The target was a putative glutathione S-transferase.

Target sequence: MVSRGAERLLRAPGRSGTQAGTTTDEEGAVQIWGRGNSTNVRKVLWCAAELGLAYEHVNAGGAFGLVNEPAYRAMNPNGLVPCLKDGDLVLWESNVIVRYLARQYGQEPFAPKDAKAWAGADKWMDWASLSFGAPFRDVFWNLVRLPPEQRNMAEVARGTEQCARLMTLADAALAETPYLSGRDLGIGDIPLGCIAYGWFSMPIERPELPHLAAWYARLTERPAFQSAVMTPLT

Starting nanobody, numbered sequentially along the chain: EVQLVESGGGLVQPGRSLTLSCAASGFDLSLYGVGWYRQAPGKQRELVAAIEGGNTYYADSVKGRFTISRDNAKNSIYLQMNSLRPEDTALYYCAAVEPDEPEPKYWGQGTQVTVSS

Folding the sequences together gives this model.
Amino acid sequence: MVSRGAERLLRAPGRSGTQAGTTTDEEGAVQIWGRGNSTNVRKVLWCAAELGLAYEHVNAGGAFGLVNEPAYRAMNPNGLVPCLKDGDLVLWESNVIVRYLARQYGQEPFAPKDAKAWAGADKWMDWASLSFGAPFRDVFWNLVRLPPEQRNMAEVARGTEQCARLMTLADAALAETPYLSGRDLGIGDIPLGCIAYGWFSMPIERPELPHLAAWYARLTERPAFQSAVMTPLT
Amino acid sequence: EVQLVESGGGLVQPGRSLTLSCAASGFDLSLYGVGWYRQAPGKQRELVAAIEGGNTYYADSVKGRFTISRDNAKNSIYLQMNSLRPEDTALYYCAAVEPDEPEPKYWGQGTQVTVSS
């Protein structure tokens, strides 16, 4: 789009999850693989939806299979979801995909151009993914994936306490700004927002964290969060 | 004892409908992604339909004709098969898959569907 402020809107056909957006119609449809109930896939789908990006969502992993097929392993040798294809680019790692989409298709304030603003938002992405990993998985596995009689409630209690300490850090930051990324929703909110859906949906004892709760409430009002993240926990 | 049991197969004329059922016992099917596979004589088993996390998949050959559904209260899944064709003739299996695993954990024994005039 050469003229400033004008964009040509193109509809891209898709197998699932196609959204109207600004893309070329020749080879431009972004393809995203992954079962929608994966927290990591939710990050990518939510980001794409916030950007108004036209994409094809291809179910993969879990009951949908595909991830052990040679063609999939050529794209993502780990056999995991999500995976993205955008023209000749094939990309995996959900946080990397979010960063790529934001840089390629995003605008301020969601995708800051200033390096300090970017770094200030970006640190929350790795923090969320690296810090919540095991403790969140321990809670989720027991409460969502196991029947009540097989649950390890000591594991749940321990994981909940560890997650609560991390959520307390996020709450303190959200006392200063309405989003982890600052004044507006940005890349820094994407990973924790997907974790927060699980945190607020699971039957756990949560501390009172009013700024985190207010932030989460703002996220739940967003159509993109509703469609991409607020699907059944399974 | 853990089981998946298919039912509802049979002989049917082209253009007609069948509903396949798959009932789980000994475990909670709602904790799994579920799929219907079929294997025609001399062919490899293929995924026909799947449901997980509110999302569905259908093979191109059945899209628009088959519908997968789940009833958690009955611990069961279904495959509604409309506008049946001779090429739909196969042994149909249900399978249960843990969401993080690449292959099904439990398989049924299969139910035969034969479509011929």

All structures and binding effects reported here were computed rather than measured, and however plausible, they remain predictions.

Trial 1 put isoleucine in place of Asp100 in the binder's CDR3, where the aspartate formed salt bridges with target Arg35 and Arg145. The mutation was predicted to destabilize the complex, and the starting sequence remained the working design. The variant could not be placed reliably on the target. A hydrocarbon side chain probably left those arginines without a compensating charge.

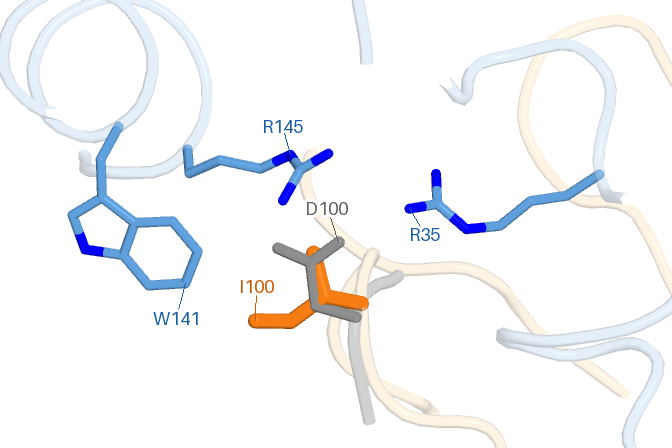
Isoleucine (orange) in place of Asp100 (gray), overlaid on the earlier design's pose, with target Arg35, Trp141 and Arg145 (blue). Dashes in these pictures mark polar contacts in a single prediction; the discussion ignores those that don't recur across predictions.

Trial 2 tested asparagine in place of Thr56, a CDR2 residue whose backbone hydrogen-bonded to target Asn59. The calculation disfavored it, and its binding geometry was uncertain. Because the original bond came from the main chain, any advantage of threonine may have been indirect, with its branched side chain holding the backbone in position.

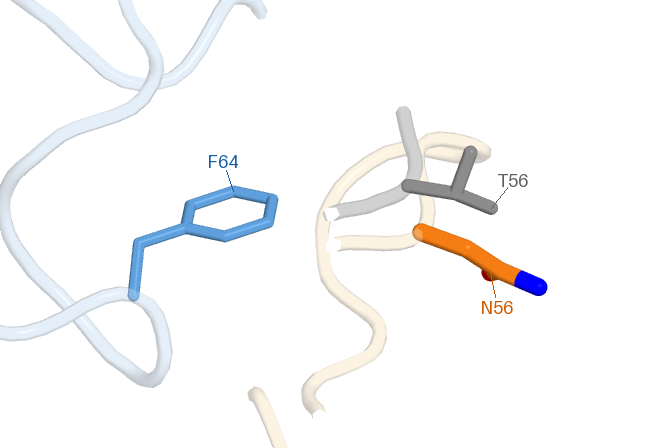
Asparagine in place of Thr56, with target Phe64.

Trial 3 introduced lysine in place of Ala50 in CDR2, which rested against target Ala63 and Phe64. This variant was inferior by the score. No dependable pose emerged, but a long, charged side chain would plausibly fit poorly in a nonpolar space occupied by a methyl group.

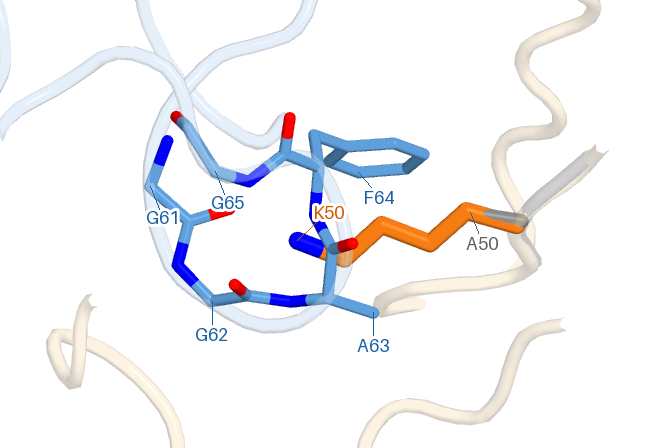
Lysine in place of Ala50, overlaid on the earlier design's pose, with target Gly61 through Gly65.

In trial 4, CDR2 received aspartate in place of Asn55, which only grazed target Gly36, Asn59 and Phe64. The mutation was strongly favored by the calculation and entered the working design. Asp55 made similarly faint contacts, now including target His57, and these did not explain so large a gain. Negative charge may have suited this arginine-rich site, and in the new model binder Glu52 also formed a salt bridge with target Arg35.

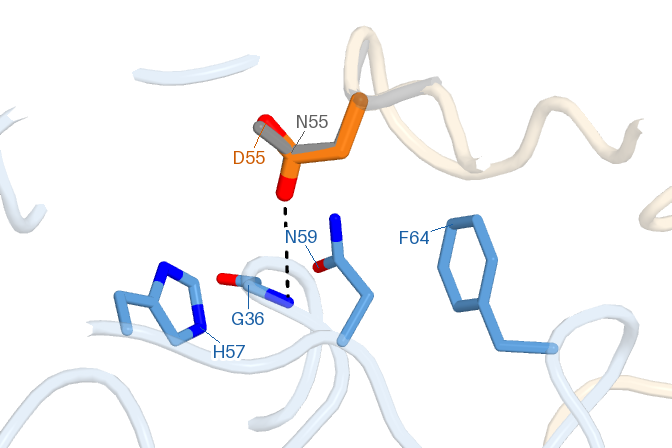
Aspartate in place of Asn55, with target Gly36, His57, Asn59 and Phe64.

Trial 5 placed isoleucine in place of Leu31 in CDR1, which lay against target Pro147 in the working design. By the score the result was inferior, so leucine stayed. Ile31 contacted target Arg145 instead. Moving the side-chain branch closer to the backbone may have spoiled the fit against the proline ring, despite the unchanged size.

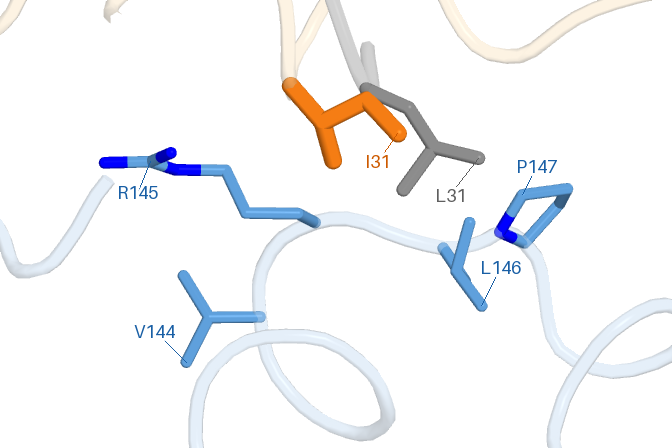
Isoleucine in place of Leu31, with target Val144, Arg145, Leu146 and Pro147.

Trial 6 examined methionine in place of Glu52 in CDR2. On the target, the glutamate formed a salt bridge with Arg35, hydrogen-bonded to Asn37 and the backbone of Ala63, and packed against Asn37 and Phe64. The mutation was predicted to destabilize the complex severely and was dropped. The model gave no trustworthy arrangement. Methionine has comparable reach but no carboxylate, which suggested that the polar bonds mattered more than filling the space.

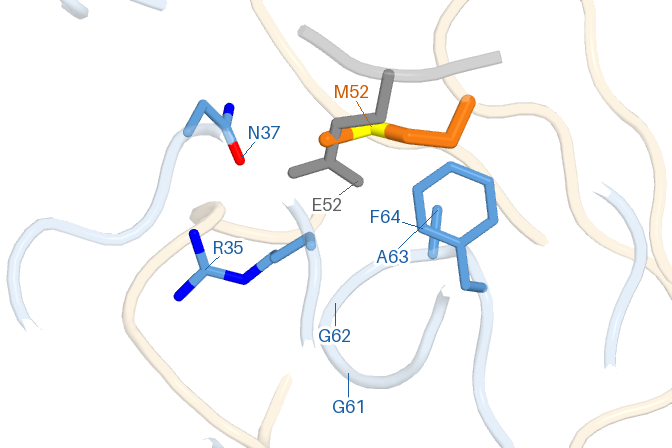
Methionine in place of Glu52, with target Arg35, Asn37, Ala63 and Phe64.

Trial 7 put proline in place of Glu52, the same residue that engaged target Arg35, Asn37, Ala63 and Phe64. The calculation strongly disfavored it, and the pose was again unresolved. Loss of the carboxylate offered a common explanation for both variants, although proline may also have distorted the loop.

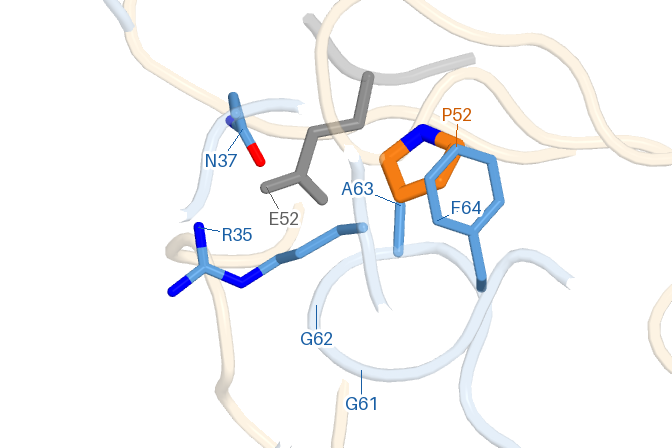
Proline in place of Glu52, overlaid on the earlier design's pose, with target Arg35, Asn37, Ala63 and Phe64.

Trial 8 tested glutamate in place of the binder's Asp55, which lightly brushed target Gly36, His57, Asn59 and Phe64. It was inferior by the score, and aspartate was retained. Glu55 did gain a hydrogen bond to target Asn59, so the contacts did not account for the outcome. With charge unchanged, the shorter acid perhaps positioned its carboxylate better or gave up less flexibility on binding.

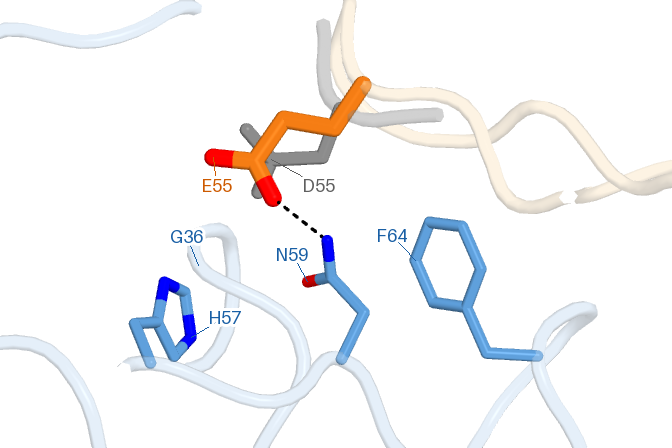
Glutamate in place of Asp55, with target Gly36, His57, Asn59 and Phe64.

In trial 9, CDR3 carried tyrosine in place of Val97, which sat against target Gly62 and Ala63. A large destabilization of the complex was predicted, and valine was kept. The variant had no well-defined placement. Such small target residues let a partner come close to their backbone, probably leaving too little room for an aromatic ring.

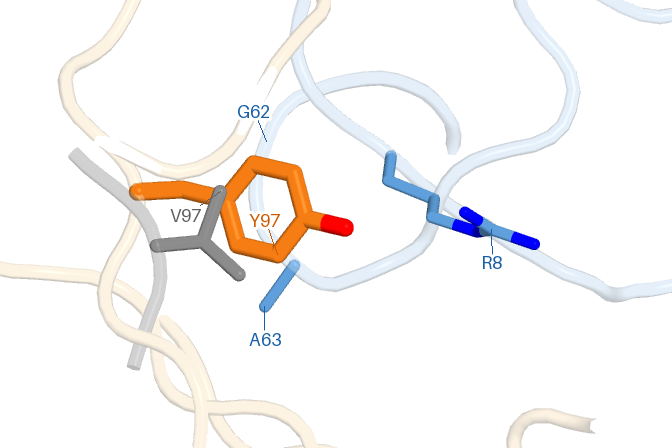
Tyrosine in place of Val97, with target Arg8, Gly62 and Ala63.

Trial 10 introduced glycine in place of Tyr57, a CDR2 residue that leaned on target Phe64. This variant was far superior by the score and became the working design, with Asp55 carried along. The binder shifted on the target, and Gly57 made only glancing contact with target Arg11, Asn59 and Phe64. Removing the ring, or freeing the backbone, may have allowed a better overall fit that outweighed the lost packing.

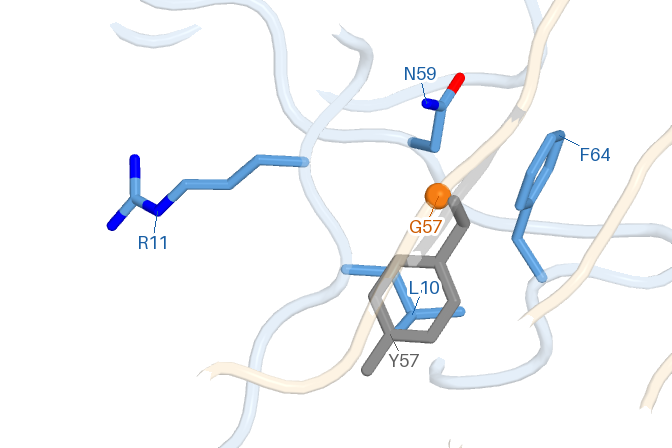
Glycine in place of Tyr57, with target Leu10, Arg11, Asn59 and Phe64.

Trial 11 examined asparagine in place of Pro102 in CDR3, which scarcely reached target Asn68. The mutation was predicted to stabilize the complex and was carried forward. Asn102 hydrogen-bonded to the backbone of target Gly62 and packed against target Val67. Elsewhere, binder Glu52 traded its packing against target Asn37 for Arg35 and Gly62, and binder Asp100 gained contact with target Trp141. Unlike proline, asparagine can donate hydrogen bonds, which likely helped seat the loop.

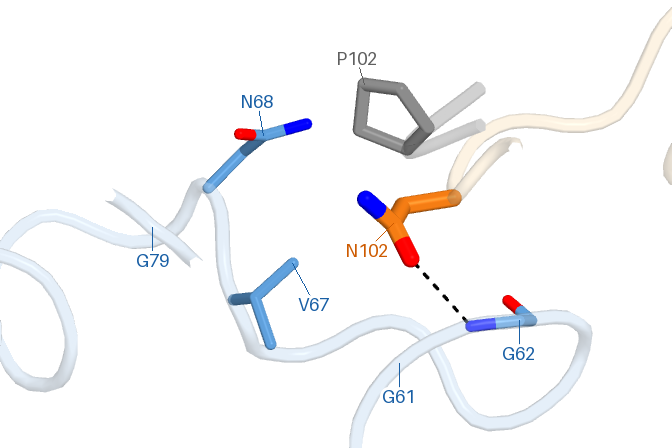
Asparagine in place of Pro102, with target Gly61, Gly62, Val67, Asn68 and Gly79.

Trial 12 put phenylalanine in place of Gly54, a CDR2 residue in marginal contact with target Pro232. The two designs were about level by the score, so glycine stayed. Phe54 lay against target Pro232 and Thr234. The added packing may have been offset by the cost of partly exposing a ring or restricting the turn.

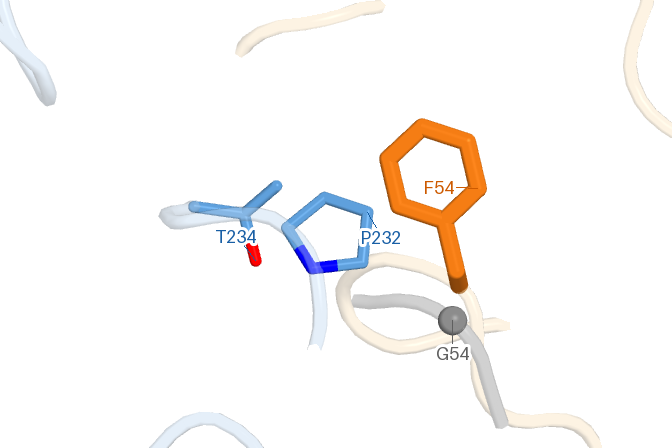
Phenylalanine in place of Gly54, with target Pro232 and Thr234.

Trial 13 tested proline in place of Glu101 in CDR3, which only skimmed target Gly62. It was disfavored by the calculation and set aside. Pro101 made faint contact with target Asn68, while binder Glu103 lost its hydrogen bond to that residue and binder Glu52 no longer packed against target Arg35 and Gly62. Proline's constrained backbone probably reshaped the loop, disturbing contacts beyond its own position.

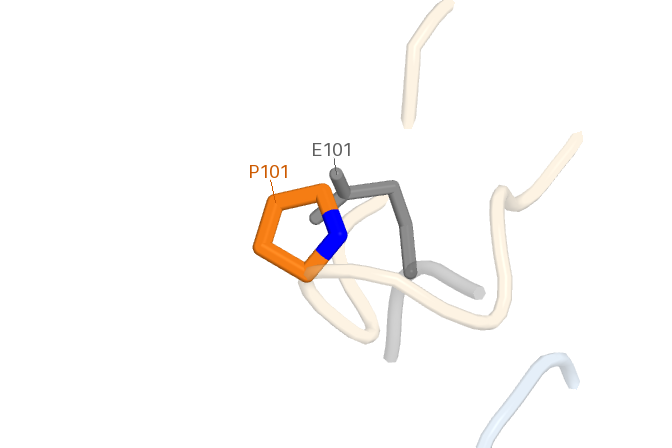
Proline in place of Glu101, with no target residue near enough to be drawn.

In trial 14, CDR1 received glutamate in place of Leu31, which still rested on target Pro147. The variant was far inferior by the score and was not kept. Glu31 also contacted Pro147, but binder Glu52 lost its packing against target Arg35. A carboxylate was presumably a poor partner for the nonpolar ring. Together with the isoleucine result, this suggested that both hydrophobicity and shape mattered here.

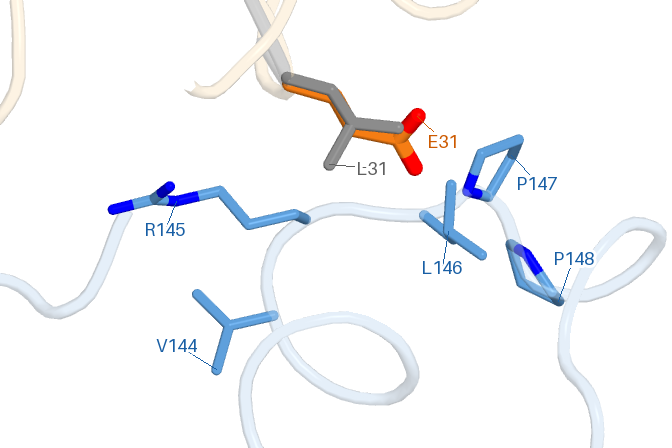
Glutamate in place of Leu31, with target Val144 through Pro148.

The best design overall came from trial 11 and carried aspartate in place of Asn55, glycine in place of Tyr57 and asparagine in place of Pro102. It was far superior to the start by the score, and its interface was predicted with confidence.

Its sequence: EVQLVESGGGLVQPGRSLTLSCAASGFDLSLYGVGWYRQAPGKQRELVAAIEGGDTGYADSVKGRFTISRDNAKNSIYLQMNSLRPEDTALYYCAAVEPDENEPKYWGQGTQVTVSS

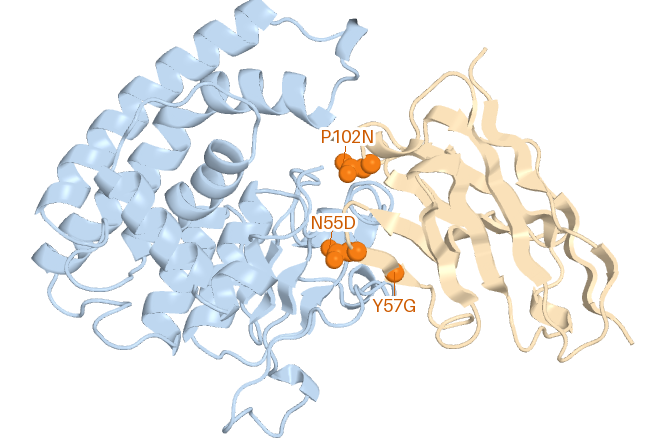
The whole final complex, with the target pale blue, the binder pale orange and the side chains that differ from the start as orange spheres.

The predictions favored a binder that met the target's arginines with well-placed acids. In the final model, binder Asp100 formed salt bridges with target Arg35 and Arg137, while binder Asp55 paired with target Arg15 and hydrogen-bonded to the backbone of Gly36. Binder Glu52 lay against target Arg35 and hydrogen-bonded to Asn37 and the backbone of Ala63.

Around the target loop from Gly62 to Asn68, the calculation preferred compact binder residues, namely Ala50, Val97 and Gly57, along with a hydrogen-bonding asparagine at position 102. Against target Pro147 it preferred leucine at position 31, and it favored keeping binder Thr56, whose backbone bonded to target Asn59. Binder Leu47, Pro99 and Glu103 also made contacts but were never varied.

The predictions argued against removing the acids at binder positions 52 and 100, lengthening the one at 55, placing large side chains at 50 or 97, using isoleucine or glutamate at 31, and putting proline at 101. Extra aromatic contact at position 54 brought no clear predicted benefit.